# Designing a minibinder against a Cu(I)-responsive transcriptional regulator

A methionine sits among lysine, arginine, histidine and glutamine side chains on one helical stretch of our target, the Cu(I)-responsive transcriptional regulator from Pseudohongiella nitratireducens. The binder is a 68-residue helical miniprotein, and each trial tests mutations against the working design, meaning the best one so far. All structures and binding outcomes here come from computation, and none is measured.

Target sequence: MSMINIGEAARQSGVSAKMLRHYEQIGLIEPATRSDSGYRLYTPAAISTLIFIRHARDLGFSTAQISDLLHLRNDPQRASSEVKSVAEDHLQELHEQQQRLTQMISMLQEMISQCPGGNNPDCAILKKIDSMEAS

Starting binder: SYDRRLAVRIFEENSDRLRKLTPADASDELARLFLEEYPQYGLEDEDIPMVYTYADEIIAEVAPYFFQ

Co-folded model of the target and the binder:
């Protein structure tokens, strides 16, 4: 035996019960087996999959990337280069995010350094934000 | 947080279909229908559990008299 209910599956996987229902709804995981009473039951394999999903989410992978990783994880014929490619693409996205954050931090630091503070209503920060490009 | 009244509207608009399901399946379907409207209402991923909460609450409220 090894099938457990949704509450226990959530506890063991670290994925909330509502997210479990959502992952099933969008096809990221297989539909749960139903008990005679109609409630969801999960196998150890399903729990392993949920834990994998949670860890991939913690690394910032998108749902589409997680679906790709799950297909590769379940494919005994996979080439490790396929998995590496998914990870490399994601790493590039994270680097781009890091660059954008660095640019935002630098911009705010410059704005703050140019604002005298105090009671004067004339503020470099507000002027810069008013003039920024929308794109 | 998110507006429960929107979930009620979606329930009412789809009641004929939802009535034919079990209460558990109706809750999931209501949540799915709400999430299809998701981009229009500006939901974030962190709001998804709340959608399921509202769906469960609505279905539980109507369950004594709604289902076939």
């Amino acid at each position: 035996m090894s099938m457990i209910n949704i509450g226990e599956a959530a506890r063991q996987s670290g994925v909330s019960a509502k997210m479990l229902r959502h992952y099933e709804q969008i096809g990221l995981i297989e539909p749960a087996t139903r008990s005679d009473s109609g409630y969801r039951l999960y196998t150890p394999a399903a729990i392993s999959t949920l834990i994998f999903i949670r860890h991939a989410r913690d690394l910032g992978f998108s749902t589409a990337q997680i679906s790709d990783l799950l297909h590769l994880r379940n494919d005994p014929q996979r080439a490790s280069s396929e998995v590496k490619s998914v990870a490399e693409d994601h790493l590039q996205e994270l680097h781009e995010q890091q660059q954008r954050l660095t640019q935002m931090i630098s911009m705010l630091q410059e704005m703050i350094s140019q604002c005298p503070g105090g009671n004067n209503p004339d503020c470099a920060i507000l002027k810069k934000i008013d003039s920024m490009e929308a794109s | 947080s998110y507006d429960r009244r929107l979930a009620v509207r979606i329930f009412e608009e789809n009641s004929d279909r939802l009535r034919k399901l079990t209460p558990a399946d109706a809750s999931d379907e209501l949540a799915r229908l709400f999430l299809e409207e998701y981009p229009q209402y500006g939901l974030e991923d962190e709001d998804i559990p709340m959608v399921y909460t509202y769906a469960d609450e609505i279905i539980a409220e109507v369950a004594p008299y709604f289902f076939q």

## Binder helices 2 and 4

Trial 1 combines D28G in helix 2 with D45N in helix 4. The starting binder has no reliable docking position, so none of its residues has a known partner. Binding after these mutations is predicted to be worse than that of the working design. The variant, with less negative charge, is also unplaced.

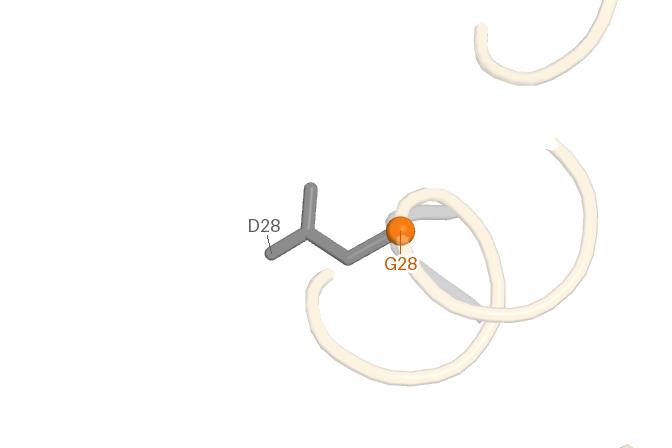
D28G with the old binder overlaid on the new pose and no target residue near enough to draw; close-ups show old side chains in gray, new ones in orange and target residues in blue. The close-ups each come from a single predicted structure, whose polar contacts are dashed; the description keeps to bonds found in a majority of the models.

Trial 2 makes D25P and D28S in helix 2, plus P49Q and Y52F in helix 4, again at positions without known partners. Together they give a lower predicted affinity. Proline can disturb a helix, but with the docking still uncertain, no single mutation can be blamed.

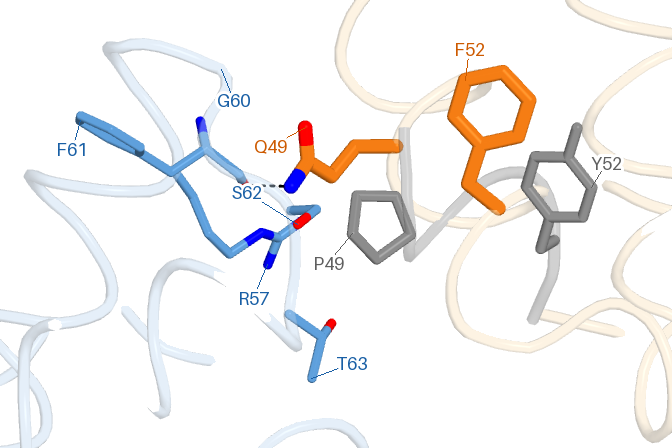
Y52F and P49Q, with the old binder overlaid on the new pose, near target Arg57, Gly60, Phe61, Ser62 and Thr63.

Trial 3 reverses a charge in helix 2 with R32E and removes one in helix 4 with D56N. Neither old residue has an assignable contact. As for the consequences, predicted binding worsens, and no trustworthy interface emerges to explain why.

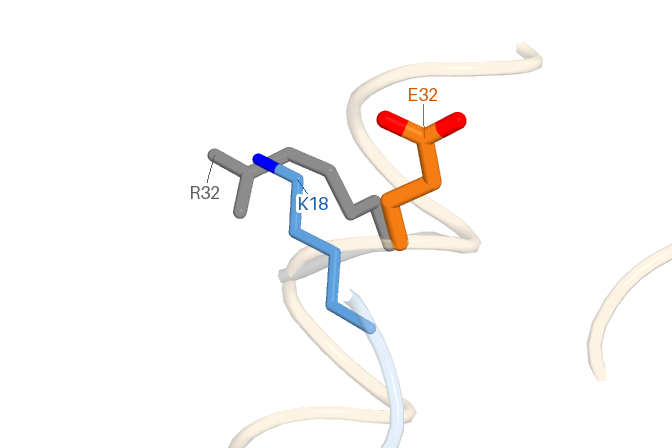
R32E, with the old binder overlaid on the new pose, near target Lys18.

Trial 4 is S27I, replacing a small, polar helix 2 residue of unknown contacts with a branched hydrophobe. Binding is predicted to be weaker than the working design's. The added nonpolar surface does not settle the binder anywhere.

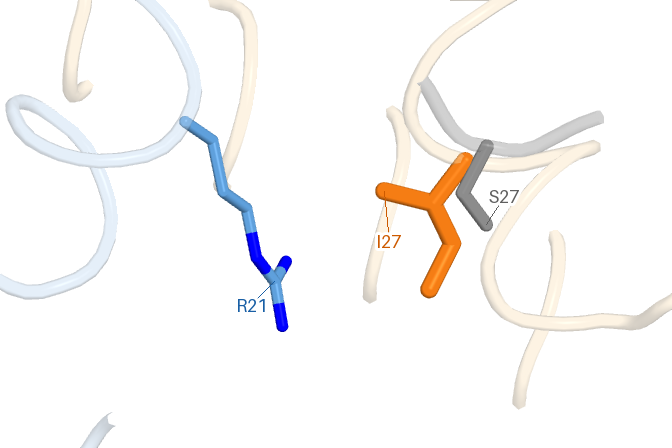
S27I near target Arg21.

Trial 5 is T53W in helix 4, where the threonine likewise has no established partner. Introduced into the binder, the large ring compromises predicted affinity. The placement stays too uncertain to give a structural reason.

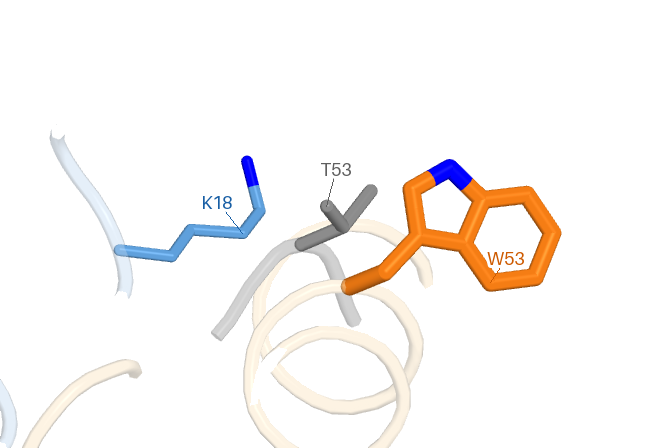
T53W near target Lys18.

Trial 6 pairs P49E with T53D, at helix 4 positions a turn apart and without known contacts. Here predicted binding improves greatly, and this becomes the working design. The binder now docks convincingly. Its Glu49 hydrogen-bonds to target Ser16 and lies against Lys18 and Met19, while its Asp53 rests on Lys18 and forms a salt bridge with it. Acids plausibly suit this basic patch, and losing proline may help the helix, though this trial cannot divide the credit.

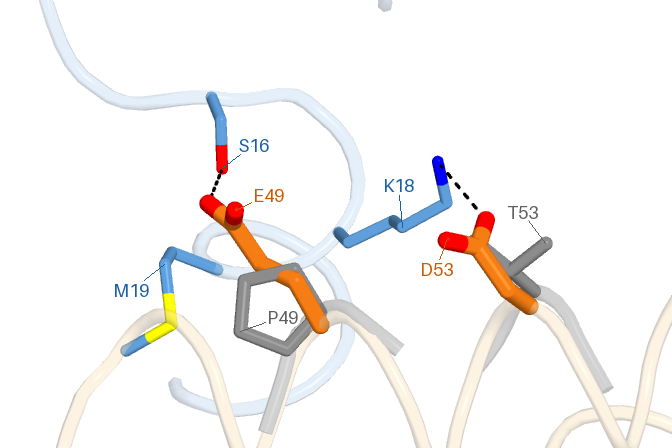
P49E and T53D with target Ser16, Lys18 and Met19.

## Helix 4 opposite target Met19 and Arg21

Trial 7 makes I48L and E49D. Binder Ile48 sits against target Met19 and His22, and Glu49 reaches Ser16, Lys18 and Met19. Binding afterward is predicted to be far worse than that of the working design, and the defined docking disappears. Both swaps look conservative, but leucine branches differently and aspartate is a carbon shorter, so either could spoil a close fit.

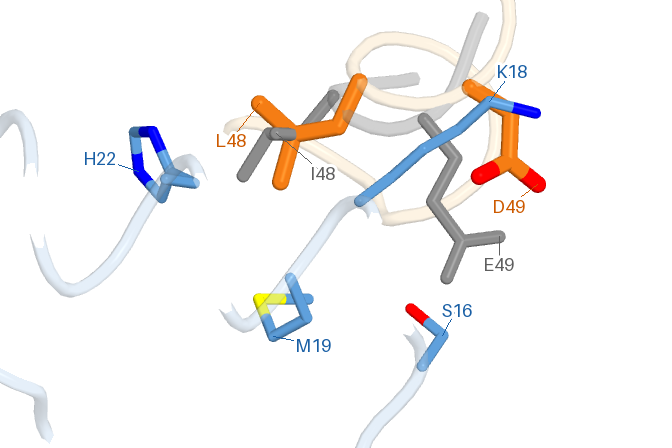
E49D and I48L with target Ser16, Lys18, Met19 and His22.

Trial 8 is D56W, replacing the binder's salt bridge partner for target Arg21. This mutation gives a reduced predicted affinity. Trp56 finds no lasting contact, binder Tyr52 leaves Lys18 and Arg21, and the backbone of binder Asp28 releases Gln25. New hydrogen bonds, from binder Tyr52 to His22 and binder Glu29 to Gln25, apparently fail to compensate. The likely lesson is that Arg21 is better served by a carboxylate than by a ring.

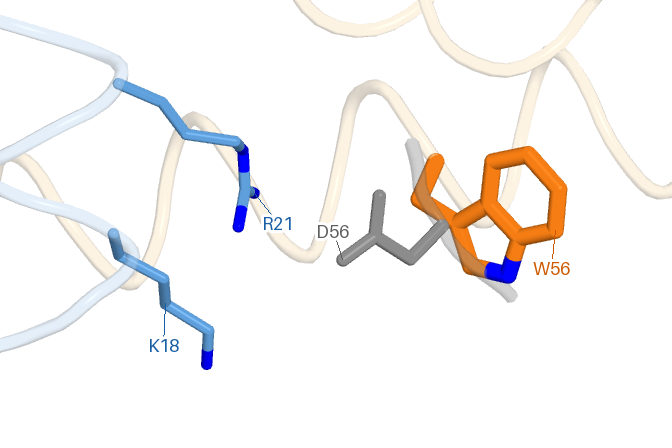
D56W with target Lys18 and Arg21.

## Helix 2 beside target Gln25 and His22

Trial 9 is E29N, at a binder residue that only grazes target Gln25. With this mutation, predicted binding improves, and Asn29 joins the working design. It too just brushes Gln25, but its neighbors adjust: binder Arg32 gains a hydrogen bond to Gln25, and Asp28 trades its backbone hydrogen bond for packing against that residue. The benefit may be indirect, perhaps because Arg32 is freer without a nearby acid.

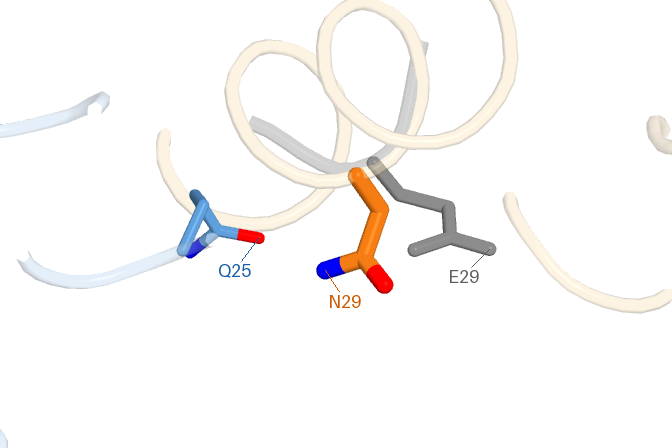
E29N with target Gln25.

Trial 10 is L35M, where the binder's leucine makes marginal contact with target His22. Predicted binding falls below that of the working design. Met35 engages His22 no better. Around target Gln25, the Arg32 hydrogen bond and Asp28 packing give way to hydrogen bonds from Tyr52 and the Asp28 backbone. These exchanges don't clearly explain the result.

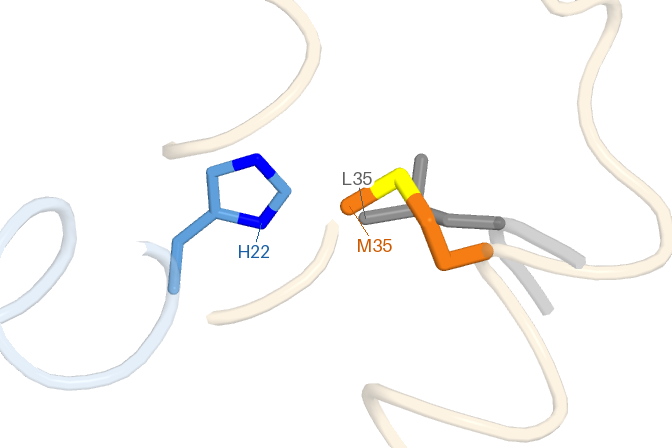
L35M with target His22.

## Opposite the target's lysine and arginines

Trial 11 combines D45H and D53Y. Binder Asp45 lies against target Met19 and pairs with Arg57, while Asp53 packs and pairs with Lys18. The mutations give a sharply compromised predicted affinity. His45 still meets Met19 and both contacts and hydrogen-bonds to Arg57, but Tyr53 hardly reaches Lys18. The salt bridges are gone, which is a likely cause, although the cost at each position is unknown.

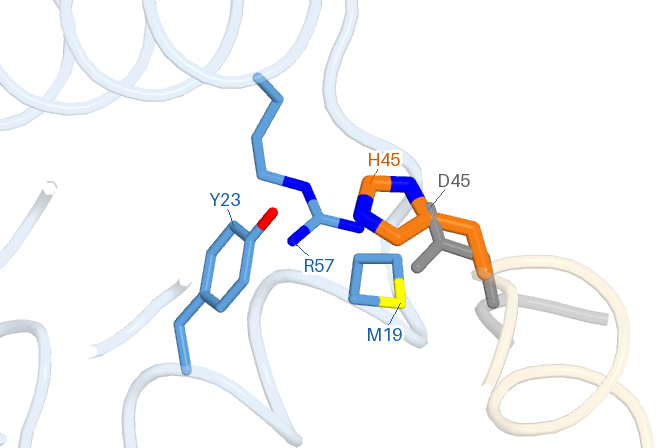
D45H with target Met19, Tyr23 and Arg57.

Trial 12 brings R32E, L35M, Y52F and D53N. Binder Arg32 packs and hydrogen-bonds with target Gln25, Leu35 skims His22, Tyr52 covers Lys18, Arg21 and His22, and Asp53 pairs with Lys18. This time predicted binding worsens.

Phe52 extends the ring's contacts to Gln25, and Asn53 stays against Lys18 with a hydrogen bond. However, Glu32 scarcely meets Gln25, Met35 remains peripheral, and Glu49 comes off Met19. Asp28 returns from packing on Gln25 to backbone bonding. Since L35M is unfavorable alone, the result need not count against all of its companions.

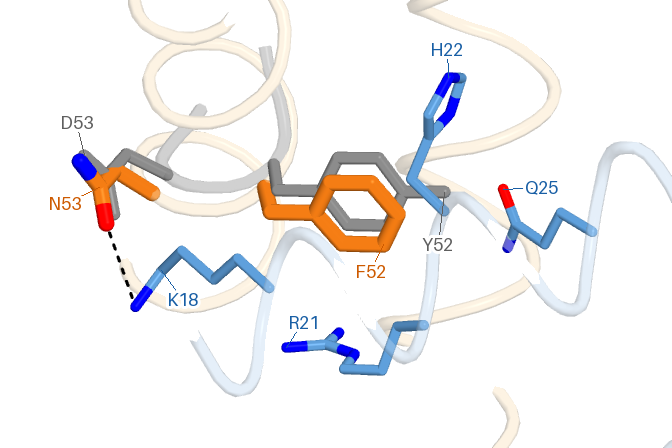
Y52F and D53N with target Lys18, Arg21, His22 and Gln25.

Trial 13 makes S27L, D28S and E37Y in helix 2, with M50L in helix 4. Binder Asp28 forms salt bridges with target Arg21 and Arg40 and touches Gln25. Ser27 grazes Arg21, while Glu37 and Met50 have no consistent partners. Binding is predicted to be much worse than the working design's, with no reliable docking left. Losing Asp28 is the natural suspect, since serine cannot balance the arginines' charge, but it is not tested alone.

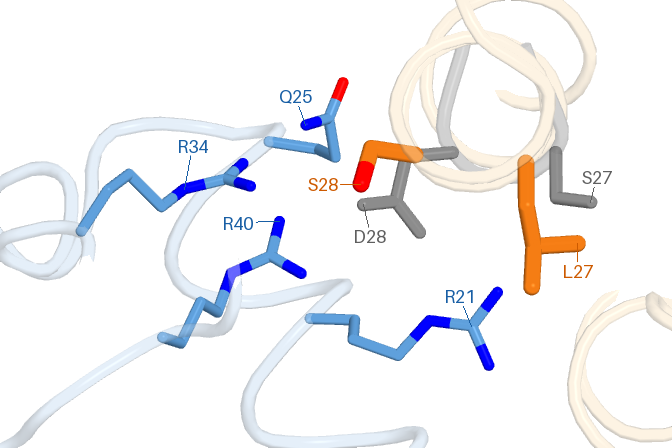
D28S and S27L, with the variant overlaid on the earlier design's pose, near target Arg21, Gln25, Arg34 and Arg40.

Trial 14 combines D28Y, R32N, L35F and D56F. Binder Asp28 pairs with target Arg21 and Arg40, Asp56 also pairs with Arg21, Arg32 holds Gln25, and Leu35 brushes His22. The set gives a far lower predicted affinity, and the binder's placement becomes uncertain. Arg21 loses its acidic partners while bulky rings enter the interface, so both charge and crowding could contribute.

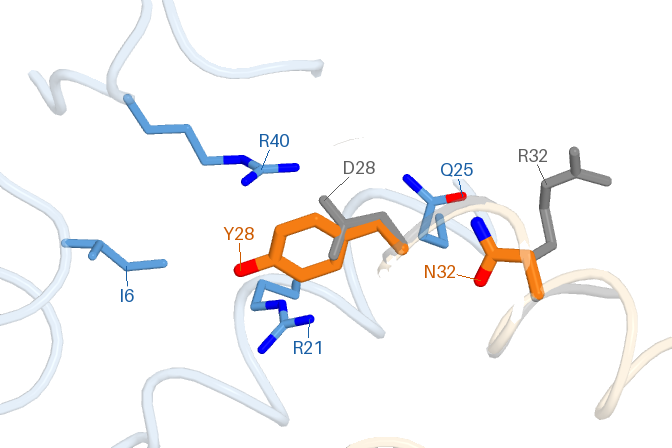
D28Y and R32N, with the variant overlaid on the earlier design's pose, near target Ile6, Arg21, Gln25 and Arg40.

## The face around target Lys18, Met19 and His22

Trial 15 is Y52H, changing the binder ring that lies across target Lys18, Arg21 and His22. For this single mutation, predicted binding worsens drastically, and the docking is no longer dependable. Histidine is smaller and more polar, so it probably makes a poor cover for the target's histidine ring and the carbon stems of the lysine and arginine.

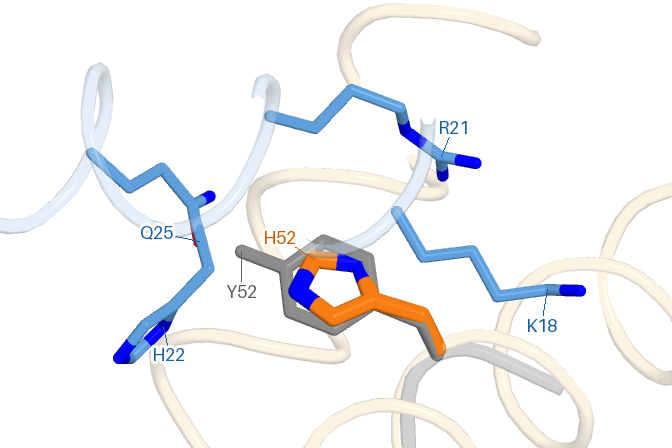
Y52H with target Lys18, Arg21, His22 and Gln25.

Trial 16 pairs D45E with I48F. Both old binder residues touch target Met19, with Asp45 also pairing with Arg57 and Ile48 meeting His22. Predicted binding ends up far below that of the working design, and no convincing complex remains. Charge and hydrophobic character are preserved, but both side chains grow, which suggests limited room around Met19. Either mutation could be responsible.

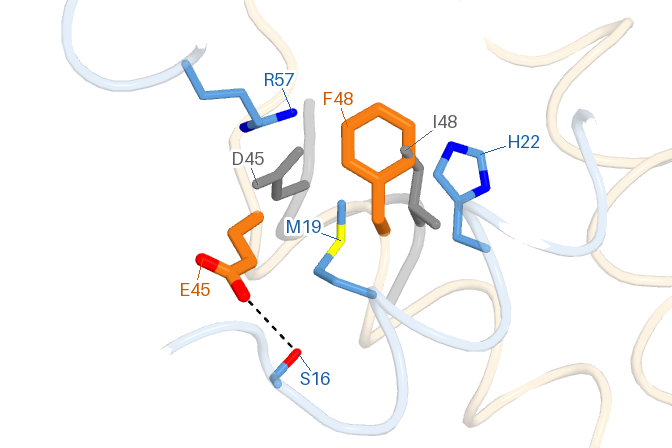
D45E and I48F with target Ser16, Met19, His22 and Arg57.

Trial 17 makes A24D in helix 2, G42A in helix 3, and Y52F and D53T in helix 4. Binder Ala24 and Gly42 have no persistent target contacts, Tyr52 covers Lys18, Arg21 and His22, and Asp53 pairs with Lys18. Together the mutations give an improved predicted affinity, and all enter the working design.

Phe52 keeps the tyrosine's contacts and adds Gln25, while Thr53 holds Lys18 by a hydrogen bond. At Gln25, Asp28 switches from packing to backbone bonding, and Arg32 loses its hydrogen bond. Asp24 and Ala42 stay clear of the target, though they might add favorable charge and helix stability, respectively. Y52F also appears in the unfavorable trials 2 and 12, so it cannot simply take the credit. Position 53 is back to its original threonine, showing that an acid there is dispensable in this setting and hinting that P49E matters more in trial 6.

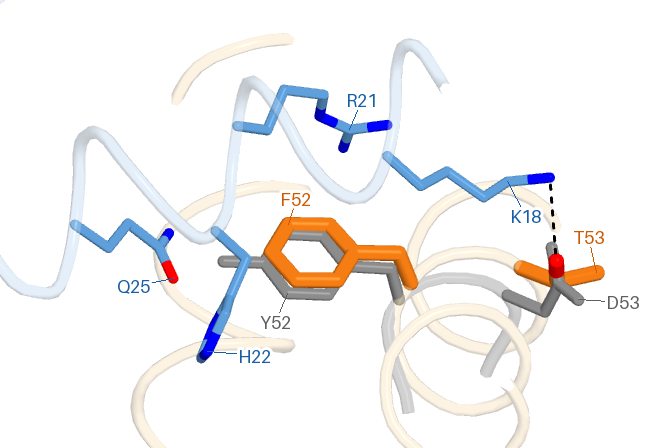
Y52F and D53T with target Lys18, Arg21, His22 and Gln25.

Trial 18 combines R32E and E49M. Binder Arg32 rests against target Gln25, and Glu49 hydrogen-bonds to Ser16 while touching Lys18 and Met19. In this case predicted binding worsens. Met49 preserves the packing but loses the Ser16 bond. Glu32 stays against Gln25 and gains a hydrogen bond to His22, while Phe52 leaves Gln25 and Asp28 reverts to packing on it. Glutamate's polar tip probably matters at position 49, although R32E, always tested with other mutations and always in unfavorable sets, may share the cost.

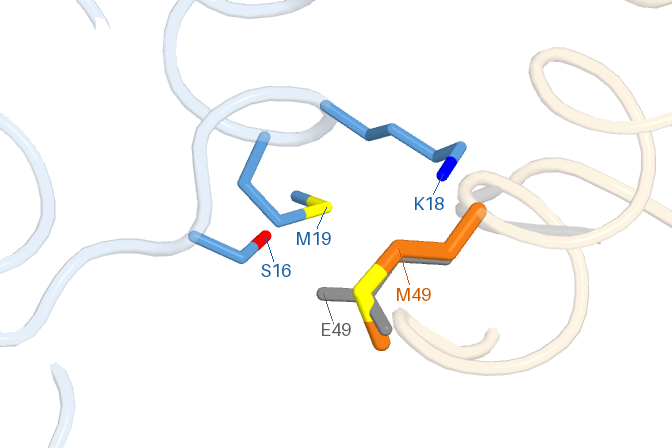
E49M with target Ser16, Lys18 and Met19.

## The assembled interface

The best design is the one from trial 17. It differs from the start by A24D, E29N, G42A, P49E and Y52F, with far better predicted binding and a confidently modelled interface.

Final binder: SYDRRLAVRIFEENSDRLRKLTPDDASDNLARLFLEEYPQYALEDEDIEMVFTYADEIIAEVAPYFFQ

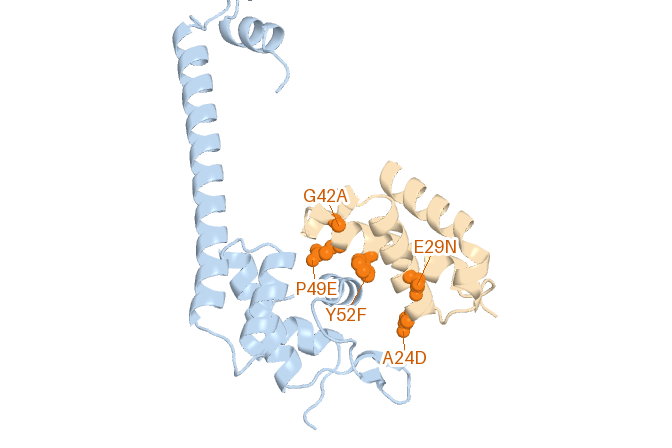
The whole final complex, with the target in pale blue, the binder in pale orange and side chains that differ from the start as orange spheres.

The predictions favor a closely fitted nonpolar center on binder helix 4. Ile48 sits against target Met19 and His22, and a six-membered aromatic ring at position 52, phenylalanine in the final design, spans Lys18, Arg21, His22 and Gln25. Next to them, position 49 does best with glutamate, long enough to pack along Lys18 and Met19 and polar enough to bond with Ser16.

Around that center, they favor aspartates facing the target's arginines: binder Asp25 with Arg34, Asp28 with Arg21 and Arg40, Asp45 with Arg57, and Asp56 with Arg21. Of these, only Asp56 is tested alone. Position 53 appears to suit a small polar partner for Lys18. Beside target Gln25, binder Arg32 supplies packing, and asparagine is preferred to glutamate at position 29.

The predictions disfavor histidine at 52, methionine at 35, and large rings at 53 or 56. Variants that remove Asp28 or reshape the side chains around target Met19 also fare poorly, even with seemingly conservative swaps, though that evidence comes from combined mutations.